# A nanobody against the helix, loop and strand of a Sordariales profilin

Target, a profilin from Sordariales: MAYAKSFSARYADEKTILDQLNKIFPMSTGVAIIYQRGRFICSTPRELTREESSAIKAAIKANHYDDDGL

Starting nanobody (VHH): QVQLVESGGGLVQAGGSLRLSCAASGRTSSSTGMGWFRQAPGKEREFVAVVLWSTGSTDYAHSVKGRFTISRDNAKNTVYLQMNSLKPEDTAVYYCAVRAFLRGVLNWFYWGQGTQVTVSS

The predicted pose of the binder on its target:
């Protein structure tokens, strides 16, 4: 059974999300990232916790500001 | 396209130590990390340890924490598994594997042939 969570791709790149998912699921199979309609849709072997989802959002935000974009 | 060669296995007394090596060759640009798995006769292959490239983070199976250490030699595309305080329960074929992100999927796509570790009581 797979679980899905999406994140806006507006200021995020795939690598930022990939690095976080690899950290959360360092040994698991069943992890995938699909780009659709301006969002990254993450397939995972279990539901992401609130803390894990927040860490991904924080990593996206941190990478955006470090780029001197806004 | 990626070849993995394990070495360092052997026969050792309980309480002893071994160091496994895994040399990777070929193109690994999609690689996200490397790790070790093991399989005892009649049992399913189980995760042992992983090191992730982007963060340097490591993780271990609960049964080996505090006894086993995974490390990387960036200059040689080699990972090591230092196995201390070995127990008979650690007897298995140990496999090196490469974790990669290919066609949207994060998985263990490349595997070595395995090296036997036997721990006698």
């Amino acid at each position: 059974m797979a679980y899905a969570k999406s994140f806006s791709a507006r200021y995020a790149d795939e690598k930022t999300i990939l690095d976080q998912l690899n950290k959360i699921f360092p040994m698991s199979t069943g992890v995938a990232i699909i780009y659709q309609r301006g969002r990254f849709i993450c397939s995972t072997p279990r539901e992401l916790t609130r803390e894990e989802s927040s860490a991904i959002k924080a990593a996206i935000k941190a990478n955006h500001y470090d780029d001197d974009g806004l | 396209q990626v070849q993995l060669v394990e070495s360092g296995g052997g026969l050792v007394q309980a309480g002893g130590s071994l160091r496994l090596s895994c040399a990777a060759s070929g193109r690994t640009s999609s690689s996200t990390g490397m790790g070790w798995f093991r399989q005892a006769p009649g049992k399913e292959r189980e995760f042992v340890a992983v090191v992730l490239w982007s963060t340097g983070s490591t993780d271990y199976a609960h049964s080996v924490k505090g006894r086993f250490t995974i490390s990387r030699d960036n200059a040689k595309n080699t990972v090591y598994l230092q196995m201390n305080s070995l127990k008979p329960e650690d007897t298995a074929v140990y496999y090196c594997a490469v974790r990669a992100f290919l066609r949207g999927v994060l998985n263990w796509f490349y595997w070595g042939q395995g090296t036997q570790v036997t721990v006698s009581s």

The site comprised a helix (target E14, L18, D19, L21, N22 and K23), the following loop (F25 to T29) and a strand (V31 to I33). The nanobody's CDR3 touched each of these elements, while CDR1 and CDR2 met the end of the helix and CDR2 and framework F47 lay against the loop. Residues are numbered sequentially along each chain, not by an antibody scheme.

All structures and binding effects described here were computed, and only experiments could confirm them. Each step altered the working design, the best sequence up to that point, and was compared with it.

## CDR2 and CDR3 at the margins of the site

The first step, W53->L in CDR2, was expected to reduce affinity sharply. The tryptophan had made no lasting contact with the target, yet with leucine the complex could no longer be modelled reliably. The contacts did not explain this, although a large aromatic ring can support the shape of its own loop. W53 stayed.

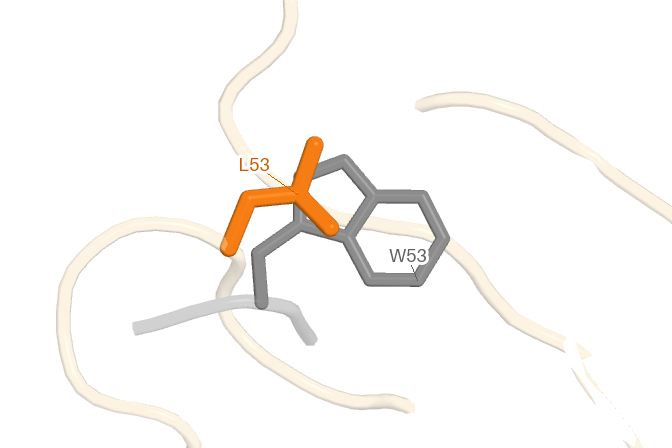
Binder W53->L, with no target residue near enough to draw; in the close-ups the old side chain is gray, the new one orange and target residues blue. These views use one predicted model apiece and draw its polar contacts as dashes; a bond that most other predictions lack is treated as absent in the text.

V105->I in CDR3 was predicted to enhance affinity, and it entered the working design. Valine had only grazed target V31 and A32, and isoleucine did the same. Both are β-branched and suit an extended backbone, so the extra carbon may have fitted slightly more snugly beside the strand, but no new contact accounted for the gain.

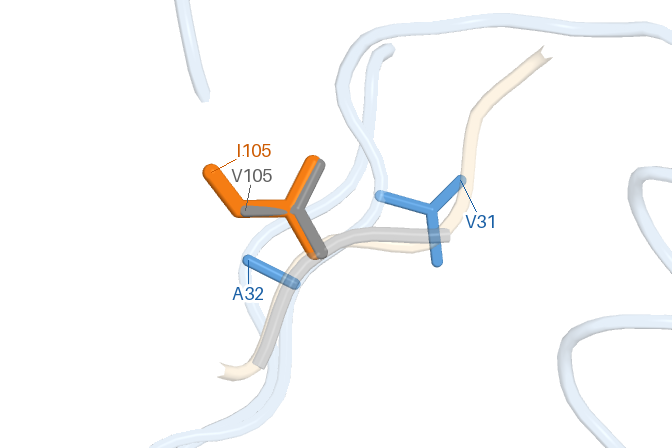
Binder V105->I beside target V31 and A32.

With R103->S, also in CDR3, expected affinity fell steeply. Neither arginine nor serine engaged the target consistently, but over in CDR1 a backbone hydrogen bond between binder T32 and target N22 disappeared. The arginine may therefore have acted indirectly, through loop shape or overall charge, and it was retained.

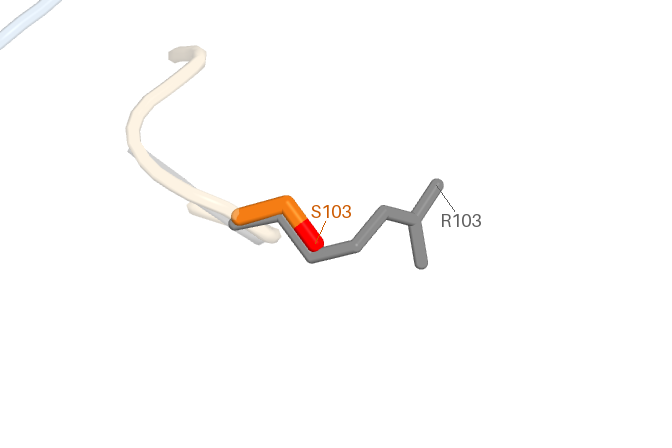
Binder R103->S, with no target residue close enough to be shown.

## CDR3 between the helix and the strand

The paired substitution F101->V + G104->Q brought a large predicted loss of affinity. Binder F101 had rested against target E14, L18 and I33, spanning helix and strand, while G104 had formed a main-chain hydrogen bond with I33. The variant could not be placed on the target with confidence. Valine has much less reach than phenylalanine, and glutamine has less backbone freedom than glycine, so either could have been responsible. Neither was adopted.

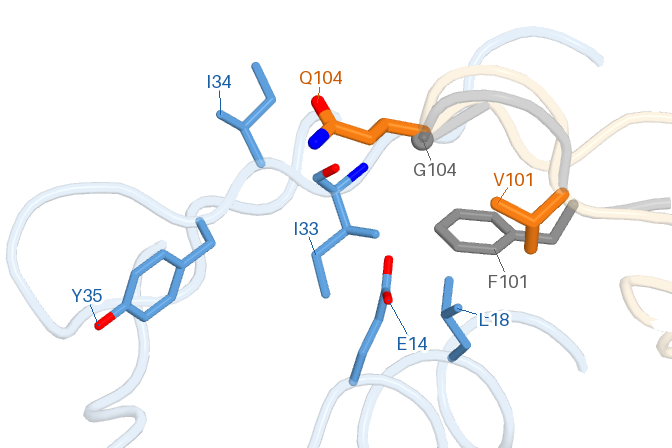
Binder F101->V + G104->Q near target E14, L18, I33, I34 and Y35.

F101->L, tested alone, was also expected to reduce affinity greatly. Leucine still lay against target E14 and L18 but no longer reached I33. New packing of binder T32 against target L18, and of binder S54 against target D19, did not compensate. Hydrophobicity alone seemed insufficient here, perhaps because the flat ring was needed to cover helix and strand together. Phenylalanine remained.

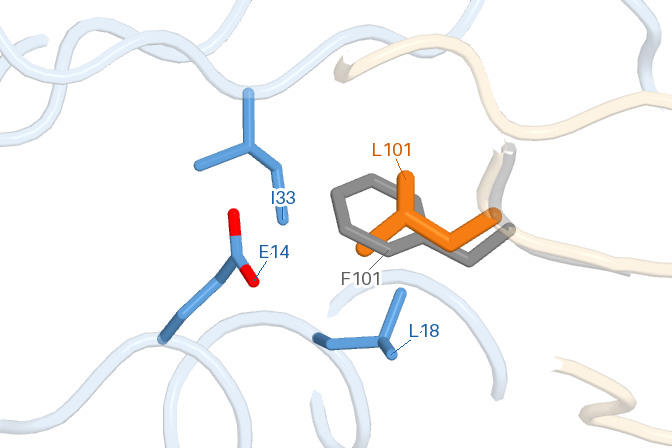
Binder F101->L with target E14, L18 and I33.

## Around target N22 and K23

A large drop in expected affinity followed L52->S in CDR2. The leucine had sat against target N22 near the end of the helix, and with serine no dependable binding mode emerged. A small polar side chain probably left that surface poorly covered, and the substitution was discarded.

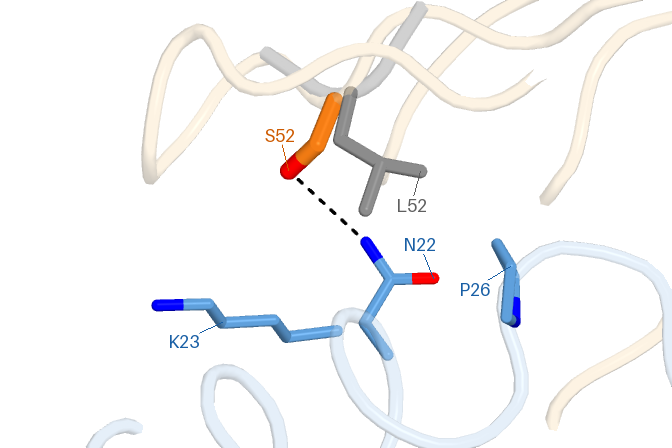
Binder L52->S near target N22, K23 and P26.

S31->I + I105->V was predicted to weaken binding considerably and was not kept. Position 31 in CDR1 had no persistent target contact as either serine or isoleucine, and the restored valine brushed target V31 and A32 just as I105 had. Undoing the earlier gain at 105 plausibly contributed, but the contacts showed no cause, and the share due to S31->I was not isolated.

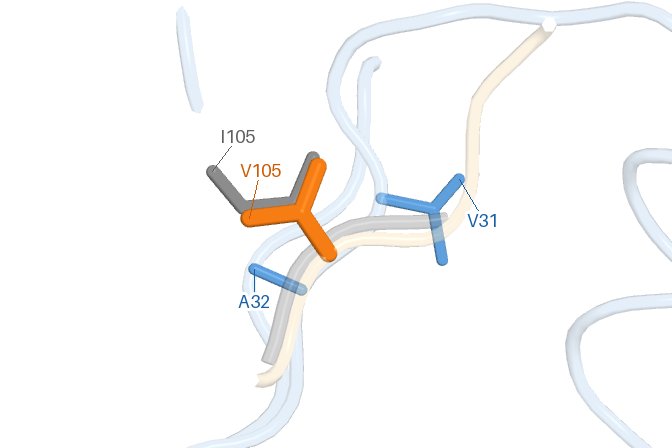
The binder's I105->V substitution beside target V31 and A32.

For R99->I + G104->D in CDR3, the expectation was a severe reduction in affinity. Binder R99 had hydrogen-bonded to target N22 and to the backbone of F25, P26 and S28, while lying against P26 and M27. Isoleucine's side chain can make no such hydrogen bonds, and the aspartate simultaneously replaced the glycine that paired with target I33. The variant gave no trustworthy model of the complex. Losing the arginine network was a likely cause, though both changes came together, and both were dropped.

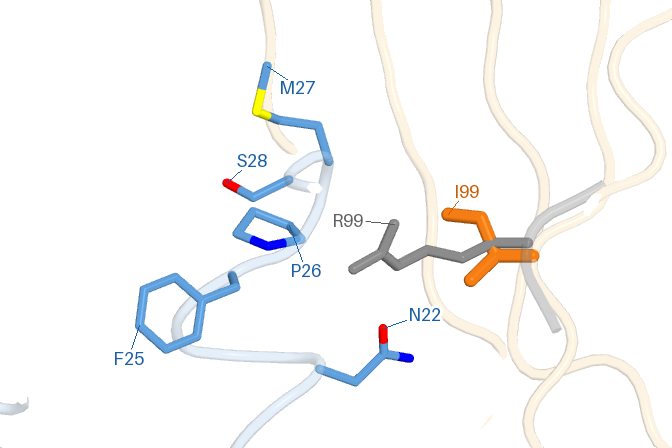
Binder R99->I, with the variant laid onto the earlier design's pose, near target N22, F25, P26, M27 and S28.

L52->R was expected to reduce affinity markedly. Where leucine had simply touched target N22, arginine lay against N22 and K23 and hydrogen-bonded to the N22 backbone. Its neighbours rearranged, however. Binder F47 and W108 gained contacts with target P26, while V50 lost its packing there, R99 lost its hydrogen bond to the P26 backbone, and T32 lost its backbone bond to N22. The long side chain appeared to disturb the existing fit, and a positive charge beside target K23 may have added to the cost. Leucine was kept.

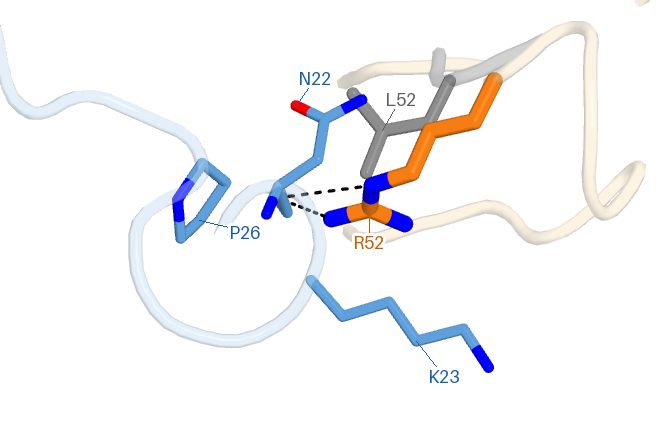
Binder L52->R with target N22, K23 and P26.

L52->T likewise carried a heavy predicted penalty in affinity. Threonine is shorter and more polar than the leucine that had covered target N22, and the resulting complex was too uncertain to interpret. Taken with serine and arginine, this suggested that the position suited a medium-sized nonpolar side chain, so L52 again stayed.

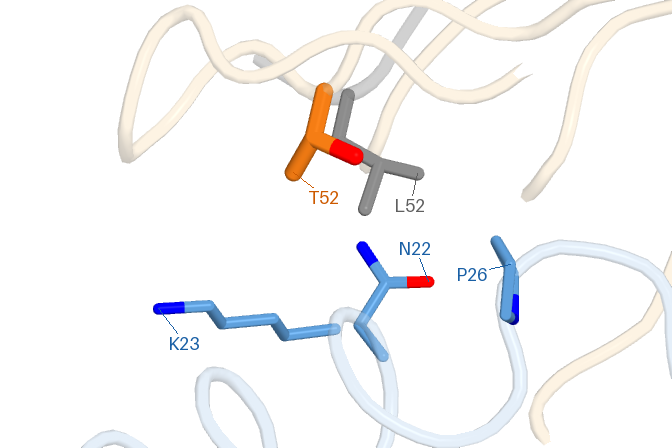
Binder L52->T near target N22, K23 and P26.

T55->D in CDR2 was expected to enhance affinity and became part of the working design. Threonine had had no stable partner on the target, whereas aspartate lay against target K23 and formed a salt bridge with it. Binder L52 also came into contact with K23. A lysine offers both a charged tip and a nonpolar stem, and engaging the two together probably explained the gain.

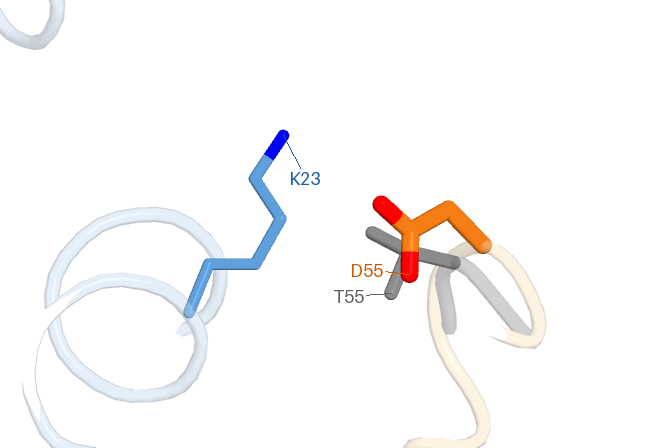
Binder T55->D beside target K23.

## CDR3 along the loop and helix

Predicted affinity dropped substantially with W108->M. The binder's tryptophan had lain against target M27 and hydrogen-bonded to its backbone, and the methionine variant had no convincing placement. Methionine is hydrophobic but lacks both the broad ring and the indole NH donor, either of which could have mattered on this loop. W108 was retained.

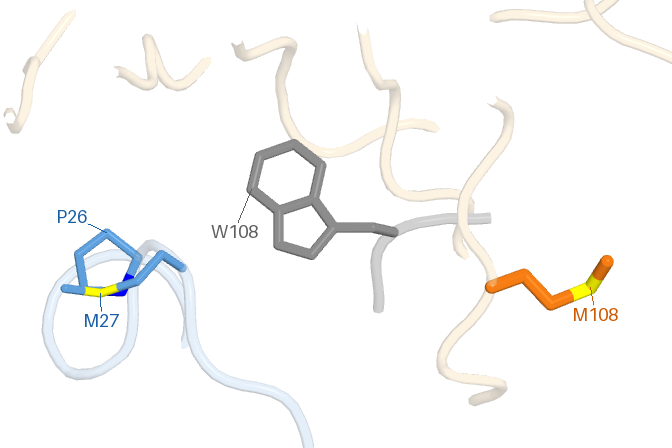
Binder W108->M, with the variant laid onto the earlier design's pose, beside target P26 and M27.

F101->W was expected to reduce affinity by a wide margin. Phenylalanine's contacts with target E14, L18 and I33 gave way to an unreliable model, so no new contacts could be assigned. The larger indole may have been hard to accommodate between helix and strand, and it was not carried forward.

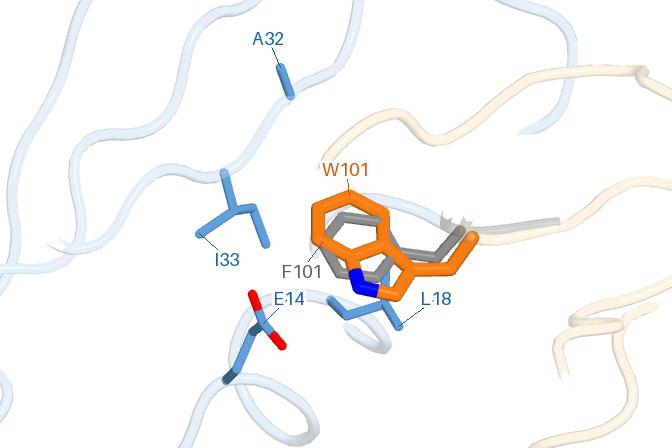
Binder F101->W near target E14, L18, A32 and I33.

The combination R99->K + I105->V lowered expected affinity. Lysine preserved the hydrogen bonds to target N22 and the backbone of F25 and P26, but lost arginine's bond to S28 and its packing against P26 and M27. Valine at 105 made the same glancing contact with target V31 and A32 as isoleucine. A compact amine cannot span as many acceptors as a flat guanidinium group, but the reversal at 105 could also have explained the decline. The working design kept R99 and I105.

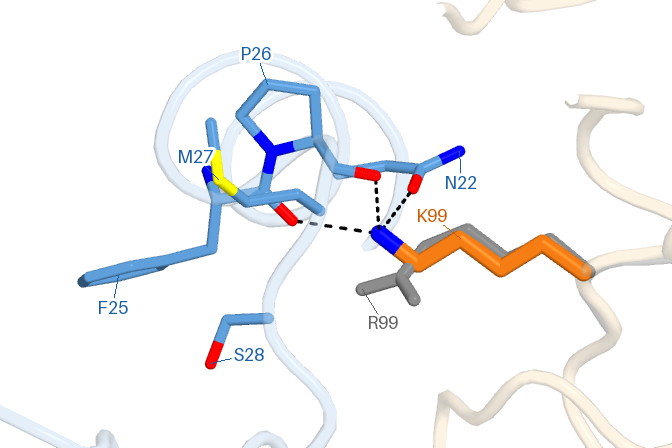
Binder R99->K with target N22, F25, P26, M27 and S28.

## The CDR2 tip and the CDR3 contacts

S54->V + N107->D was expected to enhance affinity, and both substitutions were carried forward. Binder S54 in CDR2, which had hydrogen-bonded to target D19 in the starting model, by now merely rested against it. Valine touched both D19 and K23, plausibly covering the nonpolar portions of these charged side chains. In CDR3, aspartate at 107 lay against target T29 as asparagine had. The visible change was thus at 54, but neither substitution was tested alone, so the credit belonged to the pair.

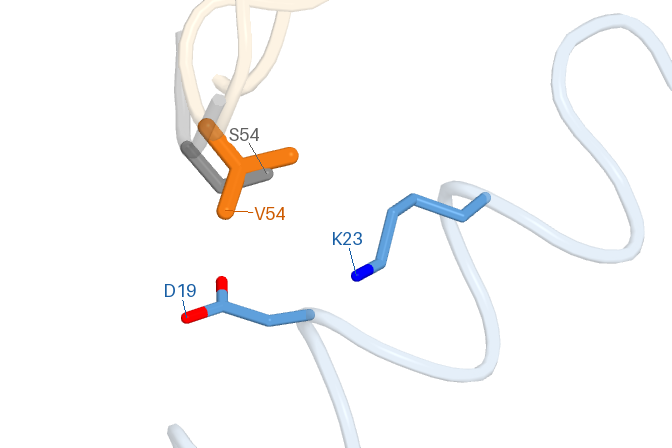
Binder S54->V beside target D19 and K23.

F101->W, repeated in this updated working design, again gave a large reduction in expected affinity. This time the complex could be modelled, and tryptophan kept phenylalanine's contacts with target E14, L18 and I33 while adding A32. Meanwhile binder T32 lost its backbone hydrogen bond to target N22. The bulkier ring may have shifted the nanobody enough to cost more than the added contact supplied. F101 stayed in place.

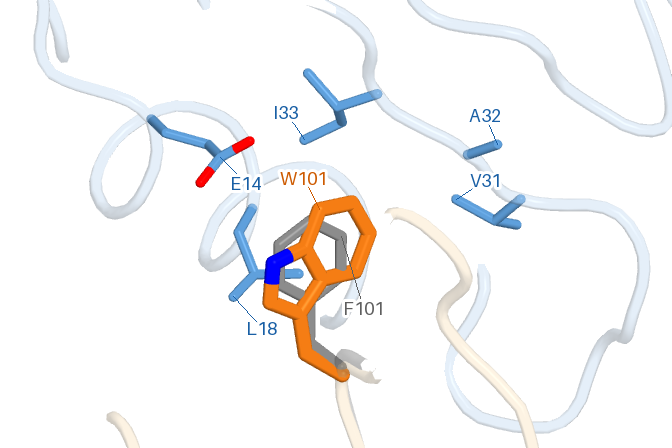
Binder F101->W with target E14, L18, V31, A32 and I33.

On its own, G104->D was predicted to reduce affinity and was set aside. The main-chain hydrogen bond to target I33 survived, but the new carboxylate sat close to target E14. Repulsion between like charges was a reasonable explanation, possibly along with the loss of glycine's flexibility. This loss was smaller than that of the earlier pairing with R99->I, consistent with R99 having mattered there.

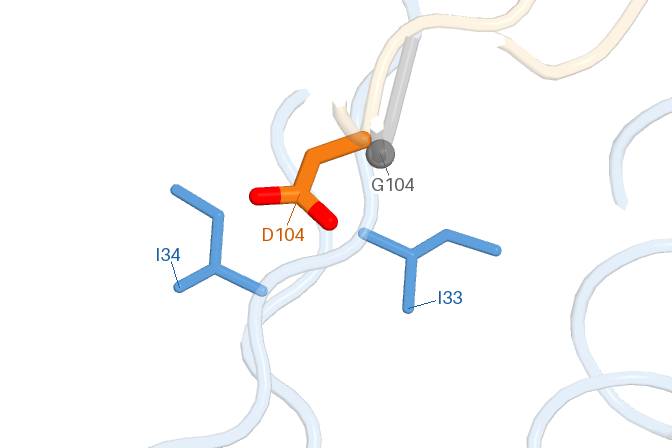
Binder G104->D beside target I33 and I34.

## The resulting complex

The best design overall: QVQLVESGGGLVQAGGSLRLSCAASGRTSSSTGMGWFRQAPGKEREFVAVVLWVDGSTDYAHSVKGRFTISRDNAKNTVYLQMNSLKPEDTAVYYCAVRAFLRGILDWFYWGQGTQVTVSS

It carried V105->I, T55->D and S54->V + N107->D, and was expected to bind far more strongly than the starting nanobody. Its confidently modelled interface preserved the original CDR3 contacts, with binder L52 now against target N22, K23 and P26, and V54 against D19 and K23. The D55 salt bridge was not among the contacts in this model, so its persistence was uncertain.

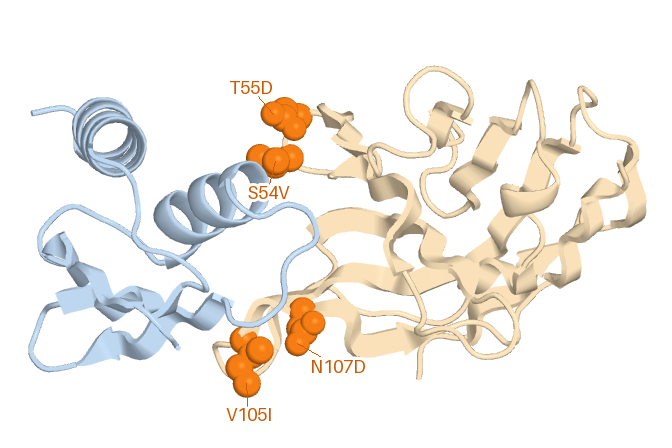
The whole final complex, with the target pale blue, the binder pale orange and side chains that differ from the start as orange spheres.

## What this target wants from a binder

The predictions favored a CDR3 that engaged helix, loop and strand together. Phenylalanine at binder 101 suited target E14, L18 and I33 better than leucine or tryptophan. Tryptophan at 108 offered packing and a hydrogen bond to target M27, and arginine at 99 linked N22 to the loop backbone, although it was only ever replaced in paired substitutions. Glycine at 104 and the untested L106 paired with the strand's backbone, with isoleucine preferred to valine between them.

In CDR2, the models favored leucine at 52 against target N22 and an acidic residue at 55 near K23. Valine at 54 was favored in combination with aspartate at 107.

The predictions argued against small polar or long cationic side chains at 52, a negative charge at 104 near target E14, and methionine at 108. They also disfavored trimming binder W53 or R103, even though neither held a lasting contact with the target.